Side-chain changes in a nanobody against a Pseudomonadota restriction endonuclease

This site on a restriction endonuclease from Pseudomonadota posed a problem of mixed chemistry. Its helices and loops placed phenylalanine, leucine and alanine beside charged and amide side chains, so a binder had to cover nonpolar surface without stranding polar groups away from water.

Target sequence: MPKKNTNARYRTEAFERQNGRCIYCDAQMWLGGALAQRAFGEAHGIRPRAARAFKATAEHLVPRQNGGRTDRDNIAAACRLCNMRRHRRKWQLTPEQFRAHVQRRLAAGRWR

Starting nanobody (VHH): EVQLVESGGGLVQAGGSLRLSCVASGIFYRLLSMAWYRQPPGNERDWVATIIGNNLYYADSVKGRFTVSRDNAKNTLYLQMNSLEPEDTATYYCWDMIEDIWGQGTLVTVSS

Predicted starting complex, target first:
């Protein structure tokens, strides 16, 4: 079986535990398809294209390249922007280090 | 299969109140991201309110008059509508954003 269904299930469980908020930036996230993206935009006064950054993703806390497994203890929900930026880095930060980084950038008005 | 059934619509005088219910059959976490929409006669479907986790969002036209709540033990989403106006006359729909499933709608008619 493709692991995609397992990722989505654990992401949705994490989304619930986190009250729909990103583990890094604390922004409200959304799940669903194109209609959900548009509806999130309406609820937040932003265009649907801008809402894509807030889509919840399956975030491997320990990355696969470092031996991280796809299980409930290793999957959190992070918005697309935070997930993408953490995993683009040459040297990945721990979840705690990355959260601290994101929070400093948000406080300076330089994350989004 | 997830199904959504709205009820509680009817005829009410301007200034009155109604409470709509949306009963979901399905998995507990499926009430995580829900919305209310309404379709006035001869018009497009308009956004009314969204709940994601415990976070609530309302259209400007209903703020202060309408309240969304959720009872997870009963798998039920509520829309409390107070201070109703003739402009609130519409068919009201609940929507599961994650599953992309709509209820059948319940008609609310507000007479002057």
């Amino acid at each position: 079986m493709p692991k995609k269904n397992t990722n989505a299930r654990y992401r949705t469980e994490a989304f619930e535990r986190q009250n729909g908020r990103c583990i890094y930036c604390d922004a409200q996230m959304w799940l669903g398809g194109a209609l959900a993206q548009r509806a999130f935009g309406e609820a937040h006064g932003i265009r649907p294209r801008a809402a894509r950054a807030f889509k919840a993703t399956a975030e491997h806390l320990v990355p696969r390249q470092n031996g991280g497994r796809t299980d409930r203890d290793n999957i959190a929900a992070a918005c697309r922007l935070c997930n993408m930026r953490r995993h683009r880095r040459k040297w990945q930060l721990t979840p705690e280090q990355f959260r601290a980084h994101v929070q400093r950038r948000l406080a300076a008005g330089r994350w989004r | 299969e997830v199904q959504l059934v709205e009820s509680g619509g009817g005829l009410v005088q301007a200034g009155g109140s109604l409470r709509l219910s949306c009963v979901a059959s399905g998995i507990f976490y499926r009430l995580l991201s829900m919305a209310w929409y309404r379709q006035p006669p001869g018009n497009e479907r308009d956004w009314v309110a969204t709940i994601i986790g415990n976070n609530l969002y309302y259209a400007d036209s209903v703020k202060g008059r309408f309240t969304v709540s959720r009872d997870n033990a009963k798998n039920t989403l509520y829309l409390q509508m107070n201070s109703l106006e003739p402009e609130d006359t519409a068919t009201y729909y609940c929507w599961d954003m994650i599953e992309d499933i709509w209820g059948q709608g319940t008609l609310v008619t507000v007479s002057s």

None of these binders was made or assayed, and all structures and outcomes were computed. Residues are numbered sequentially along each chain, not by an antibody convention. Each variant was built from the best design so far, initially the starting nanobody, and compared with it.

The first variant changed asparagine 54 to tyrosine and methionine 97 to tryptophan, for a large predicted loss. In the binder, Asn54 of CDR2 had made a backbone hydrogen bond with target Asn19, and Met97 of CDR3 had rested on target Ala36. The bulkier variant could not be placed reliably, and neither change could be blamed alone.

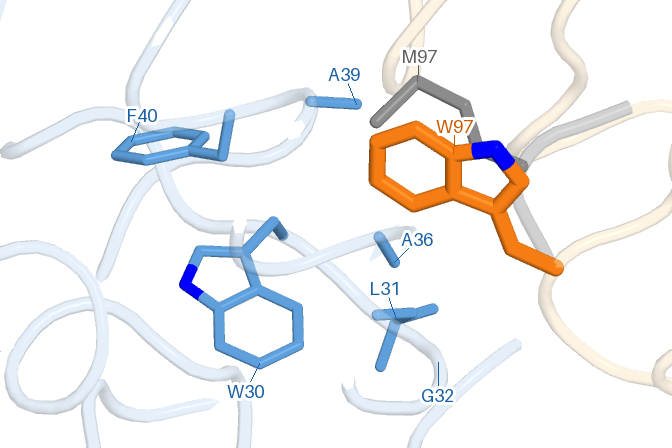
Methionine 97 to tryptophan, with the old side chain gray, the new one orange, and target residues including Leu31, Ala36 and Phe40 blue. In every panel, a dashed line is a polar contact in that particular model; a bond that most other predictions lack is treated as absent in the text.

Changing tyrosine 57 to phenylalanine in CDR2 was computed to be strongly unfavorable. The ring still lay against target Ala43 and His44, but the hydrogen bonds to target Gln28 and His44 were gone. Phenylalanine lacks only the hydroxyl, so that group appeared important.

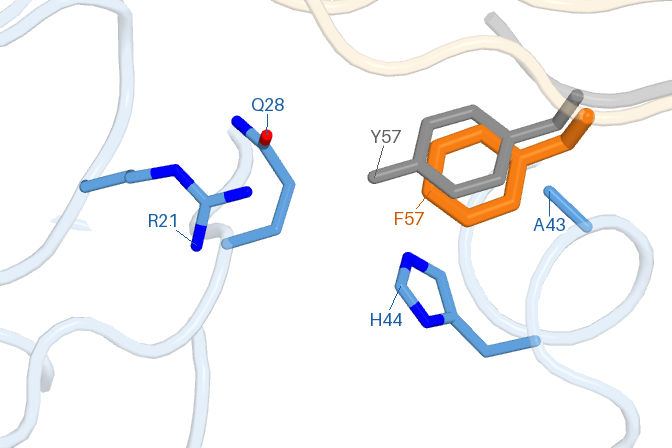
Tyrosine 57 to phenylalanine, near target Gln28, Ala43 and His44.

With aspartate 100 changed to methionine in CDR3, the nanobody was expected to be a much weaker binder. The aspartate had only grazed target Leu35, and the variant had no dependable pose. So faint a contact did not explain the loss.

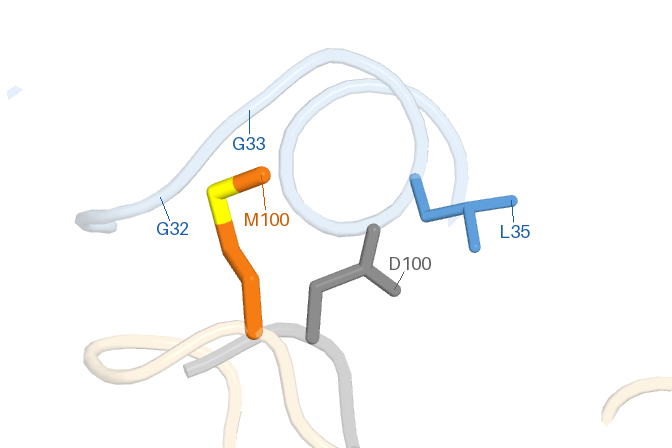
Aspartate 100 to methionine, near target Gly33 and Leu35.

Tyrosine 57 to aspartate gave a large predicted loss. No convincing complex emerged. Aspartate can accept hydrogen bonds, but it was probably too short to reach target Gln28 and had no ring to cover target Ala43 and His44.

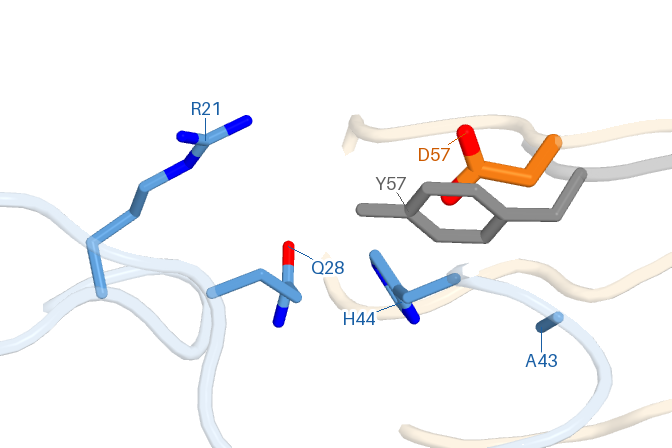
Tyrosine 57 to aspartate, near target Gln28, Ala43 and His44.

Changing tyrosine 29 to arginine in CDR1 left predicted binding about the same. The tyrosine had no lasting contact, and the arginine only brushed target Glu16 despite their opposite charges. The change was not kept.

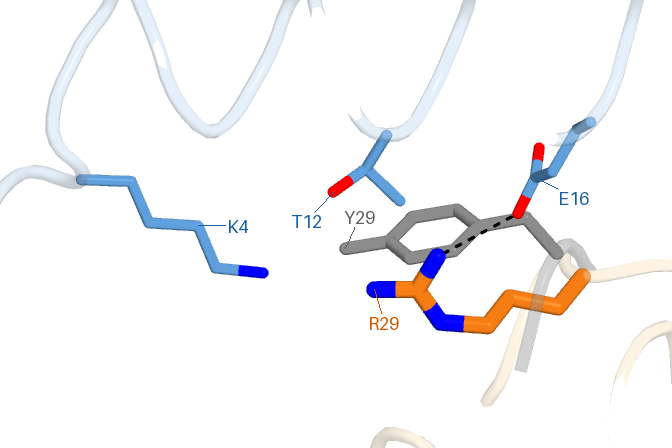
Tyrosine 29 to arginine, near target Thr12 and Glu16.

Isoleucine 52 to leucine, in CDR2, was computed to be highly unfavorable. The isoleucine had nestled against target Phe15, Gln28 and Phe40, whereas the variant's placement was uncertain. The two side chains are isomers, which suggested that the position of the branch mattered.

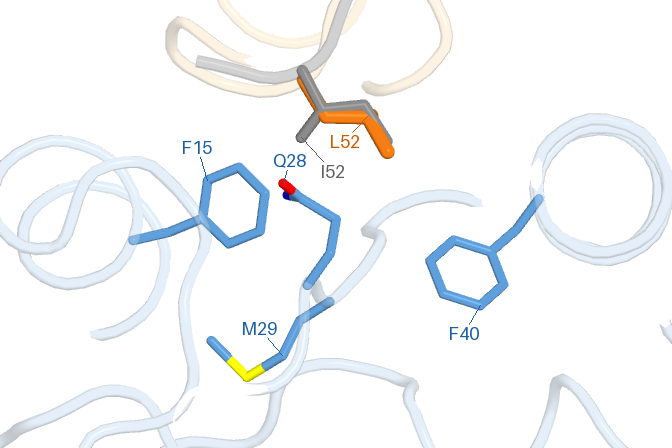
Isoleucine 52 to leucine, near target Phe15, Gln28 and Phe40.

A variant changing threonine 50 to phenylalanine in CDR2 was expected to be a weaker binder. Threonine had scarcely reached target Ala43, while the ring covered target Ala39, Phe40 and Ala43, and binder Trp102 met target Leu35. However, binder Tyr37 lost its hydrogen bond to target Glu42, so the added bulk may have shifted the fit.

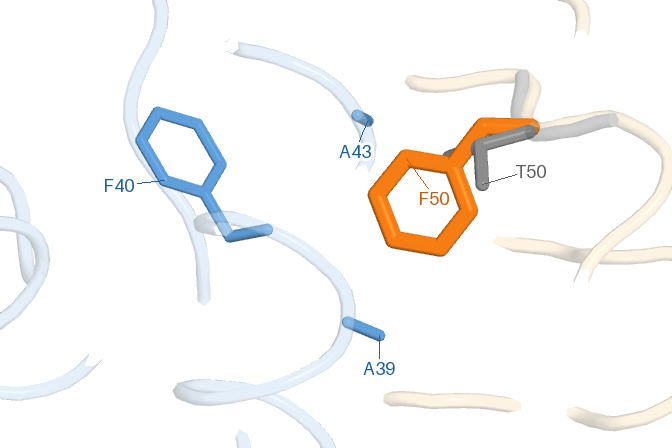
Threonine 50 to phenylalanine, near target Ala39, Phe40 and Ala43.

Serine 33 to threonine in CDR1, together with aspartate 100 to glutamate, brought a predicted loss. Binder position 33 stayed in marginal contact with target Phe15, and the longer glutamate hydrogen-bonded to the backbone of target Gly33. Binder Trp102 gained contact with target Leu35, while binder Trp95 left target Ala39. The effects of the two changes could not be separated.

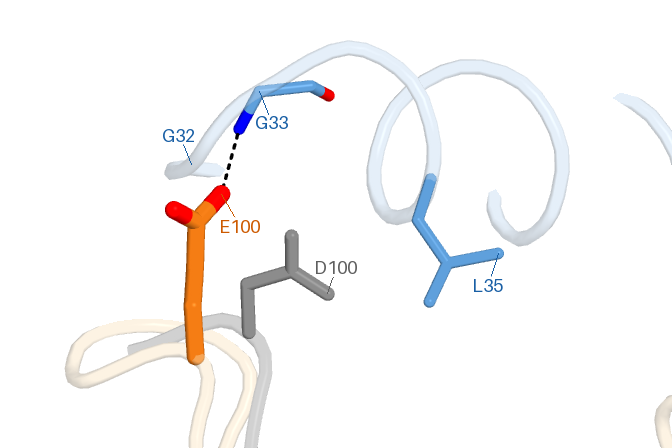
Aspartate 100 to glutamate, near target Gly33 and Leu35.

Changing isoleucine 52 to glutamine produced a large predicted loss. Glutamine stayed against target Gln28 and Phe40 and hydrogen-bonded to target His44 and the Met29 backbone, but gave up target Phe15. Nearby, binder Asn54 and Tyr57 lost their hydrogen bonds to target Asn19 and Gln28 respectively, and binder Asn55 no longer packed against that glutamine. The new polar contacts apparently came at the expense of the existing network.

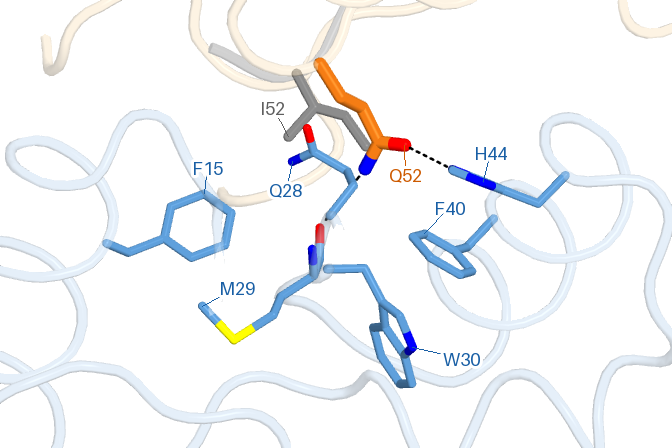
Isoleucine 52 to glutamine, near target Phe15, Gln28, Met29, Phe40 and His44.

Pairing tyrosine 29 to arginine with asparagine 54 to aspartate was computed to be roughly neutral. Binder Arg29 leaned on target Glu16, binder Asp54 hydrogen-bonded to target Asn19, and binder Arg30 bonded to both. Losses elsewhere, including binder Tyr37 with target Glu42 and binder Ile52 with target Phe15, may have offset these contacts. The starting nanobody remained the best design so far.

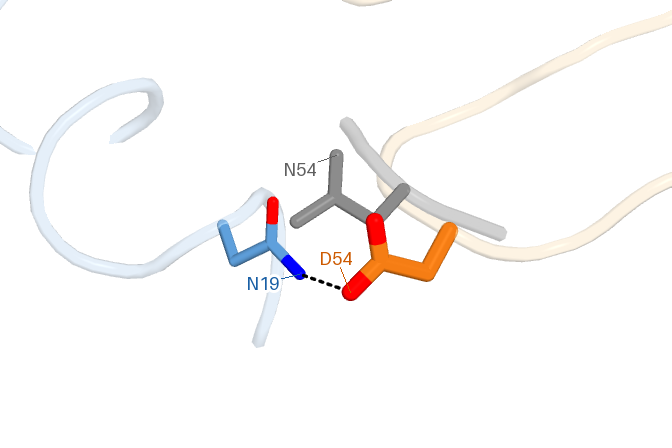
Asparagine 54 to aspartate, beside target Asn19.

Asparagine 54 to aspartate combined with aspartate 100 to asparagine gave a predicted gain, and both were carried forward. Binder Asp54 kept the backbone hydrogen bond and packing with target Asn19, and binder Asn100 still only skimmed target Leu35. The pair moved a negative charge from CDR3 to CDR2 with little change in shape, but the contacts did not explain the gain, and neither change was tried alone.

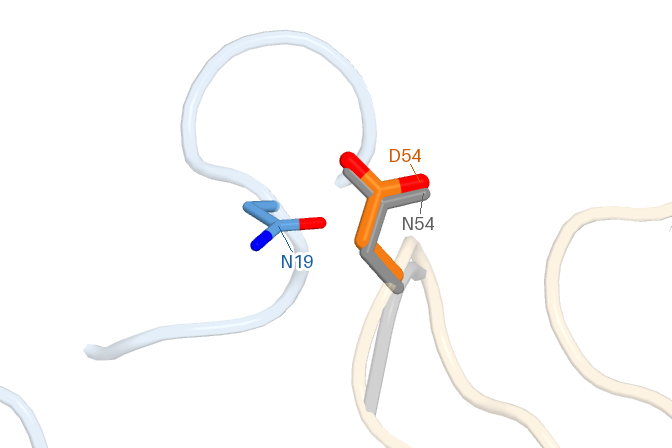
Asparagine 54 to aspartate, shown with target Asn19.

On this new background, tyrosine 57 to histidine was expected to make a much weaker binder. Histidine stayed against target Ala43 and His44 but lost both the hydrogen bond and the packing with target Gln28, probably for lack of reach. Binder Ile52 also parted from target Phe15, and binder Asn55 from the backbone of target Asn19.

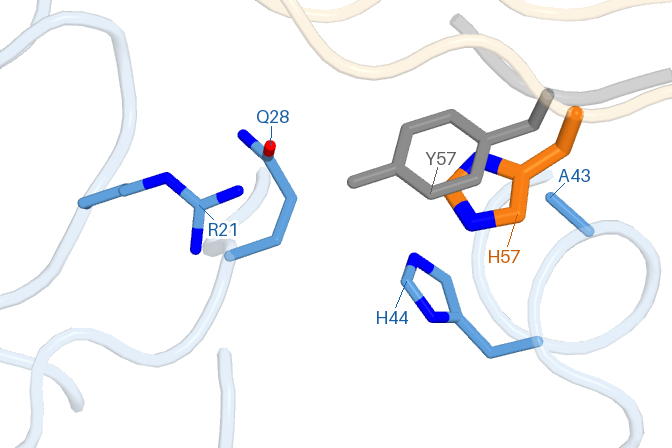
Tyrosine 57 to histidine, near target Gln28, Ala43 and His44.

Tyrosine 57 to phenylalanine, repeated on this background, was again computed to be strongly unfavorable. The ring kept target Ala43 and His44 but not Gln28, and binder Asn55 lost its hydrogen bond to the backbone of target Asn19. The hydroxyl may have helped hold the neighboring loop residues in place.

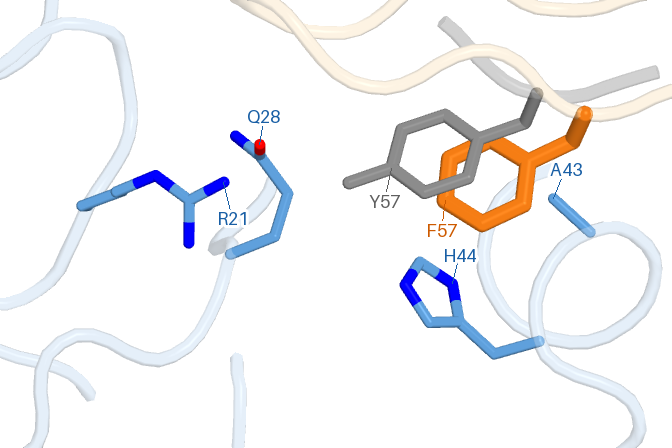
Tyrosine 57 to phenylalanine, near target Arg21, Gln28, Ala43 and His44.

Changing arginine 30 to alanine in CDR1 led to a predicted loss. In the best design so far, the arginine formed a salt bridge with target Glu16, while the short, neutral alanine made no stable contact. A new contact between binder Tyr29 and target Thr12 seemingly failed to compensate.

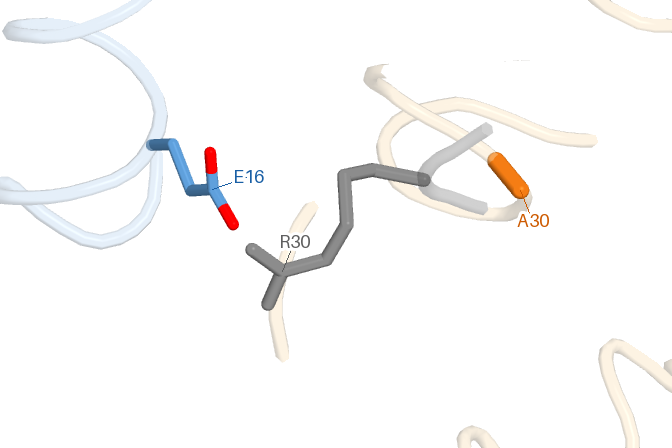
Arginine 30 to alanine, beside target Glu16.

Tyrosine 57 to glutamine with isoleucine 98 to aspartate gave a large predicted loss. The binding geometry was left unresolved. The pair removed the ring and hydroxyl that had engaged target Gln28 and put a charge in CDR3 where isoleucine had met the nonpolar target Leu31. Either could have been costly.

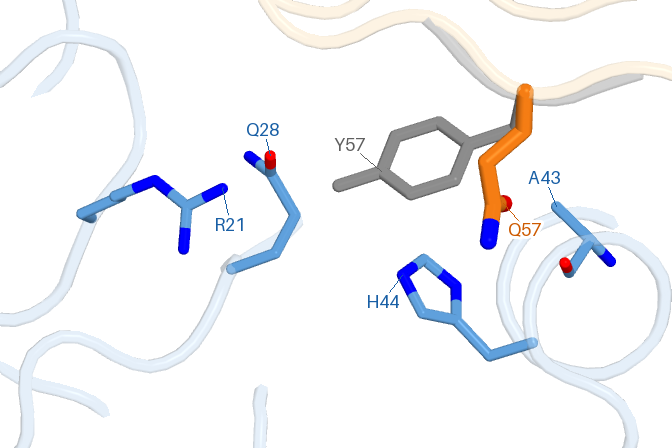
Tyrosine 57 to glutamine, overlaid on the earlier design's pose near target Gln28, Ala43 and His44.

Leucine 32 to alanine in CDR1, along with isoleucine 98 to leucine, was computed to be very unfavorable. Binder Ala32 retained target Glu16 but no longer reached target Phe15, while binder Leu98 still touched target Leu31. Uncovering the phenylalanine was a plausible cause, although no variant isolated it.

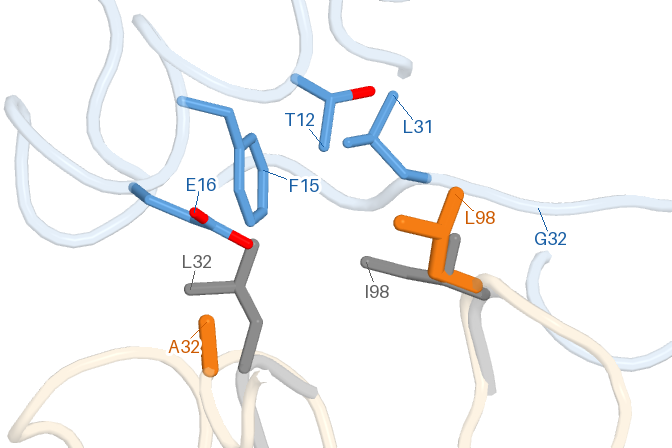
Leucine 32 to alanine and isoleucine 98 to leucine, near target Phe15, Glu16 and Leu31.

With tryptophan 95 changed to valine in CDR3, the nanobody was expected to be a stronger binder and became the best design so far. Tryptophan had lain against target Leu35 and Ala39, whereas valine hardly reached that leucine. Binder Tyr37, Met97 and Trp102 now closed around it, suggesting that the large ring had obstructed a better fit by its neighbors.

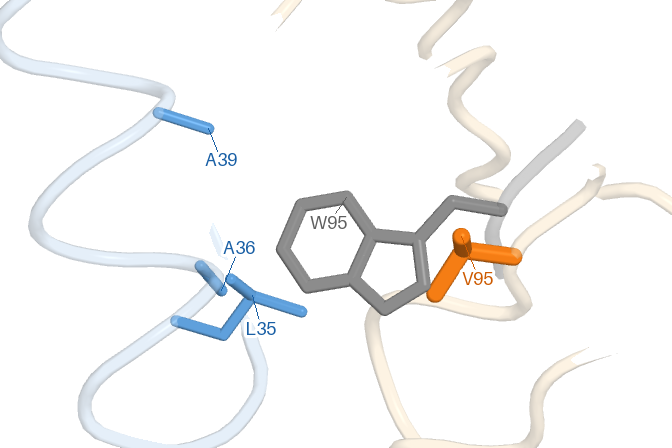
Tryptophan 95 to valine, near target Leu35, Ala36 and Ala39.

Glycine 53 to aspartate plus asparagine 55 to leucine, both in CDR2, resulted in a large predicted loss. No trustworthy pose was found. Leucine could not replace the side-chain hydrogen bonding of binder Asn55, which had engaged target Arg21, Gln28 and the Asn19 backbone. Aspartate may also have strained the loop where glycine had lightly touched target Asn19.

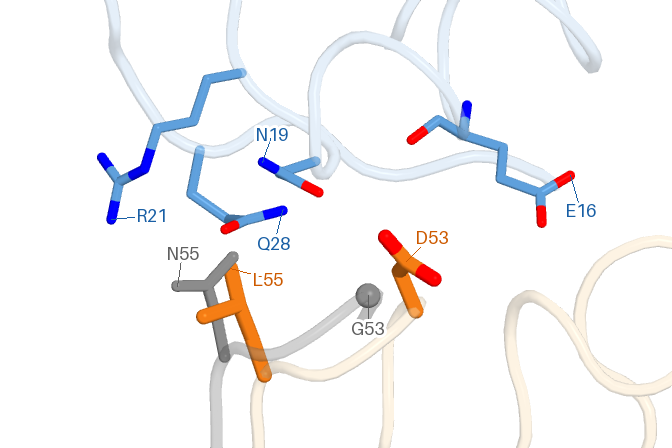
Glycine 53 to aspartate and asparagine 55 to leucine, near target Asn19, Arg21 and Gln28.

Arginine 30 to methionine was computed to be unfavorable. Methionine reached target Glu16 but could not form the salt bridge. Together with the alanine result, this suggested that length alone was not enough and that the positive charge mattered.

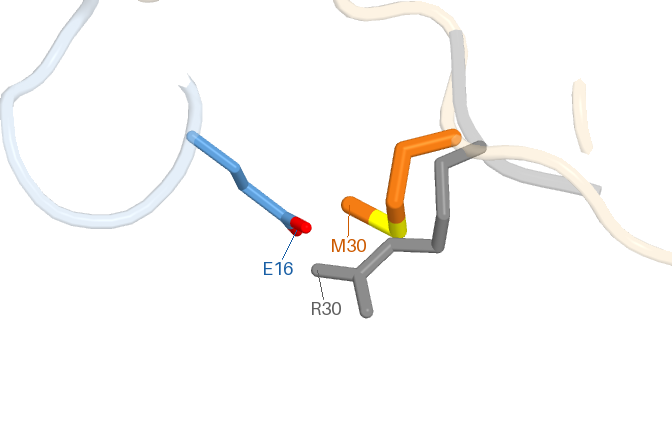
Arginine 30 to methionine, beside target Glu16.

The best design overall carried asparagine 54 to aspartate, tryptophan 95 to valine and aspartate 100 to asparagine. It was expected to be a much stronger binder than the starting nanobody, and its interface was modelled with confidence.

Final sequence: EVQLVESGGGLVQAGGSLRLSCVASGIFYRLLSMAWYRQPPGNERDWVATIIGDNLYYADSVKGRFTVSRDNAKNTLYLQMNSLEPEDTATYYCVDMIENIWGQGTLVTVSS

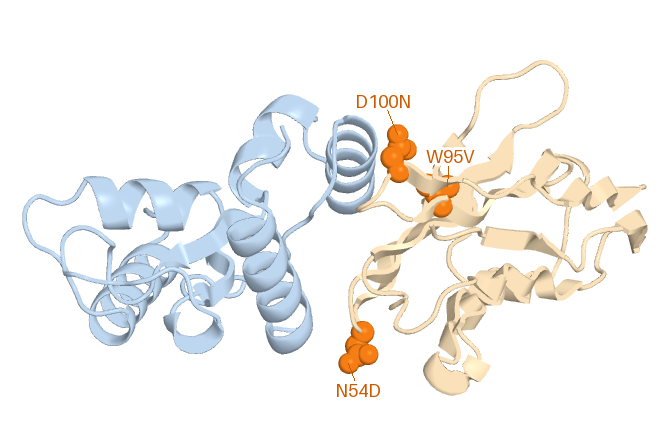
The final complex, with the target pale blue, the binder pale orange and the side chains that differ from the start as orange spheres.

The predictions favored a closely fitted CDR2. Binder Tyr57 supplied a ring for target Ala43 and His44 and a hydroxyl for target Gln28, while binder Ile52 set a beta-branched nonpolar side chain against target Phe15 and Gln28. Small polar residues at binder positions 54 and 55 served target Asn19, Arg21 and Gln28 between them. In CDR1, the preferred design had a positive charge at position 30 for target Glu16 and leucine at 32 over target Phe15.

Elsewhere, the predictions favored a compact valine at binder position 95, with binder Tyr37, Met97 and Trp102 gathered around target Leu35. Binder Ile98 covered target Leu31, and framework Trp47 of the binder covered target Glu42 and Ala43. Asparagine at binder position 100 was favored in combination with aspartate at 54. On the binder, the predictions argued against replacing Tyr57 or Ile52, neutralizing Arg30, or placing phenylalanine at 50 or methionine at 100, even where a change brought new contacts.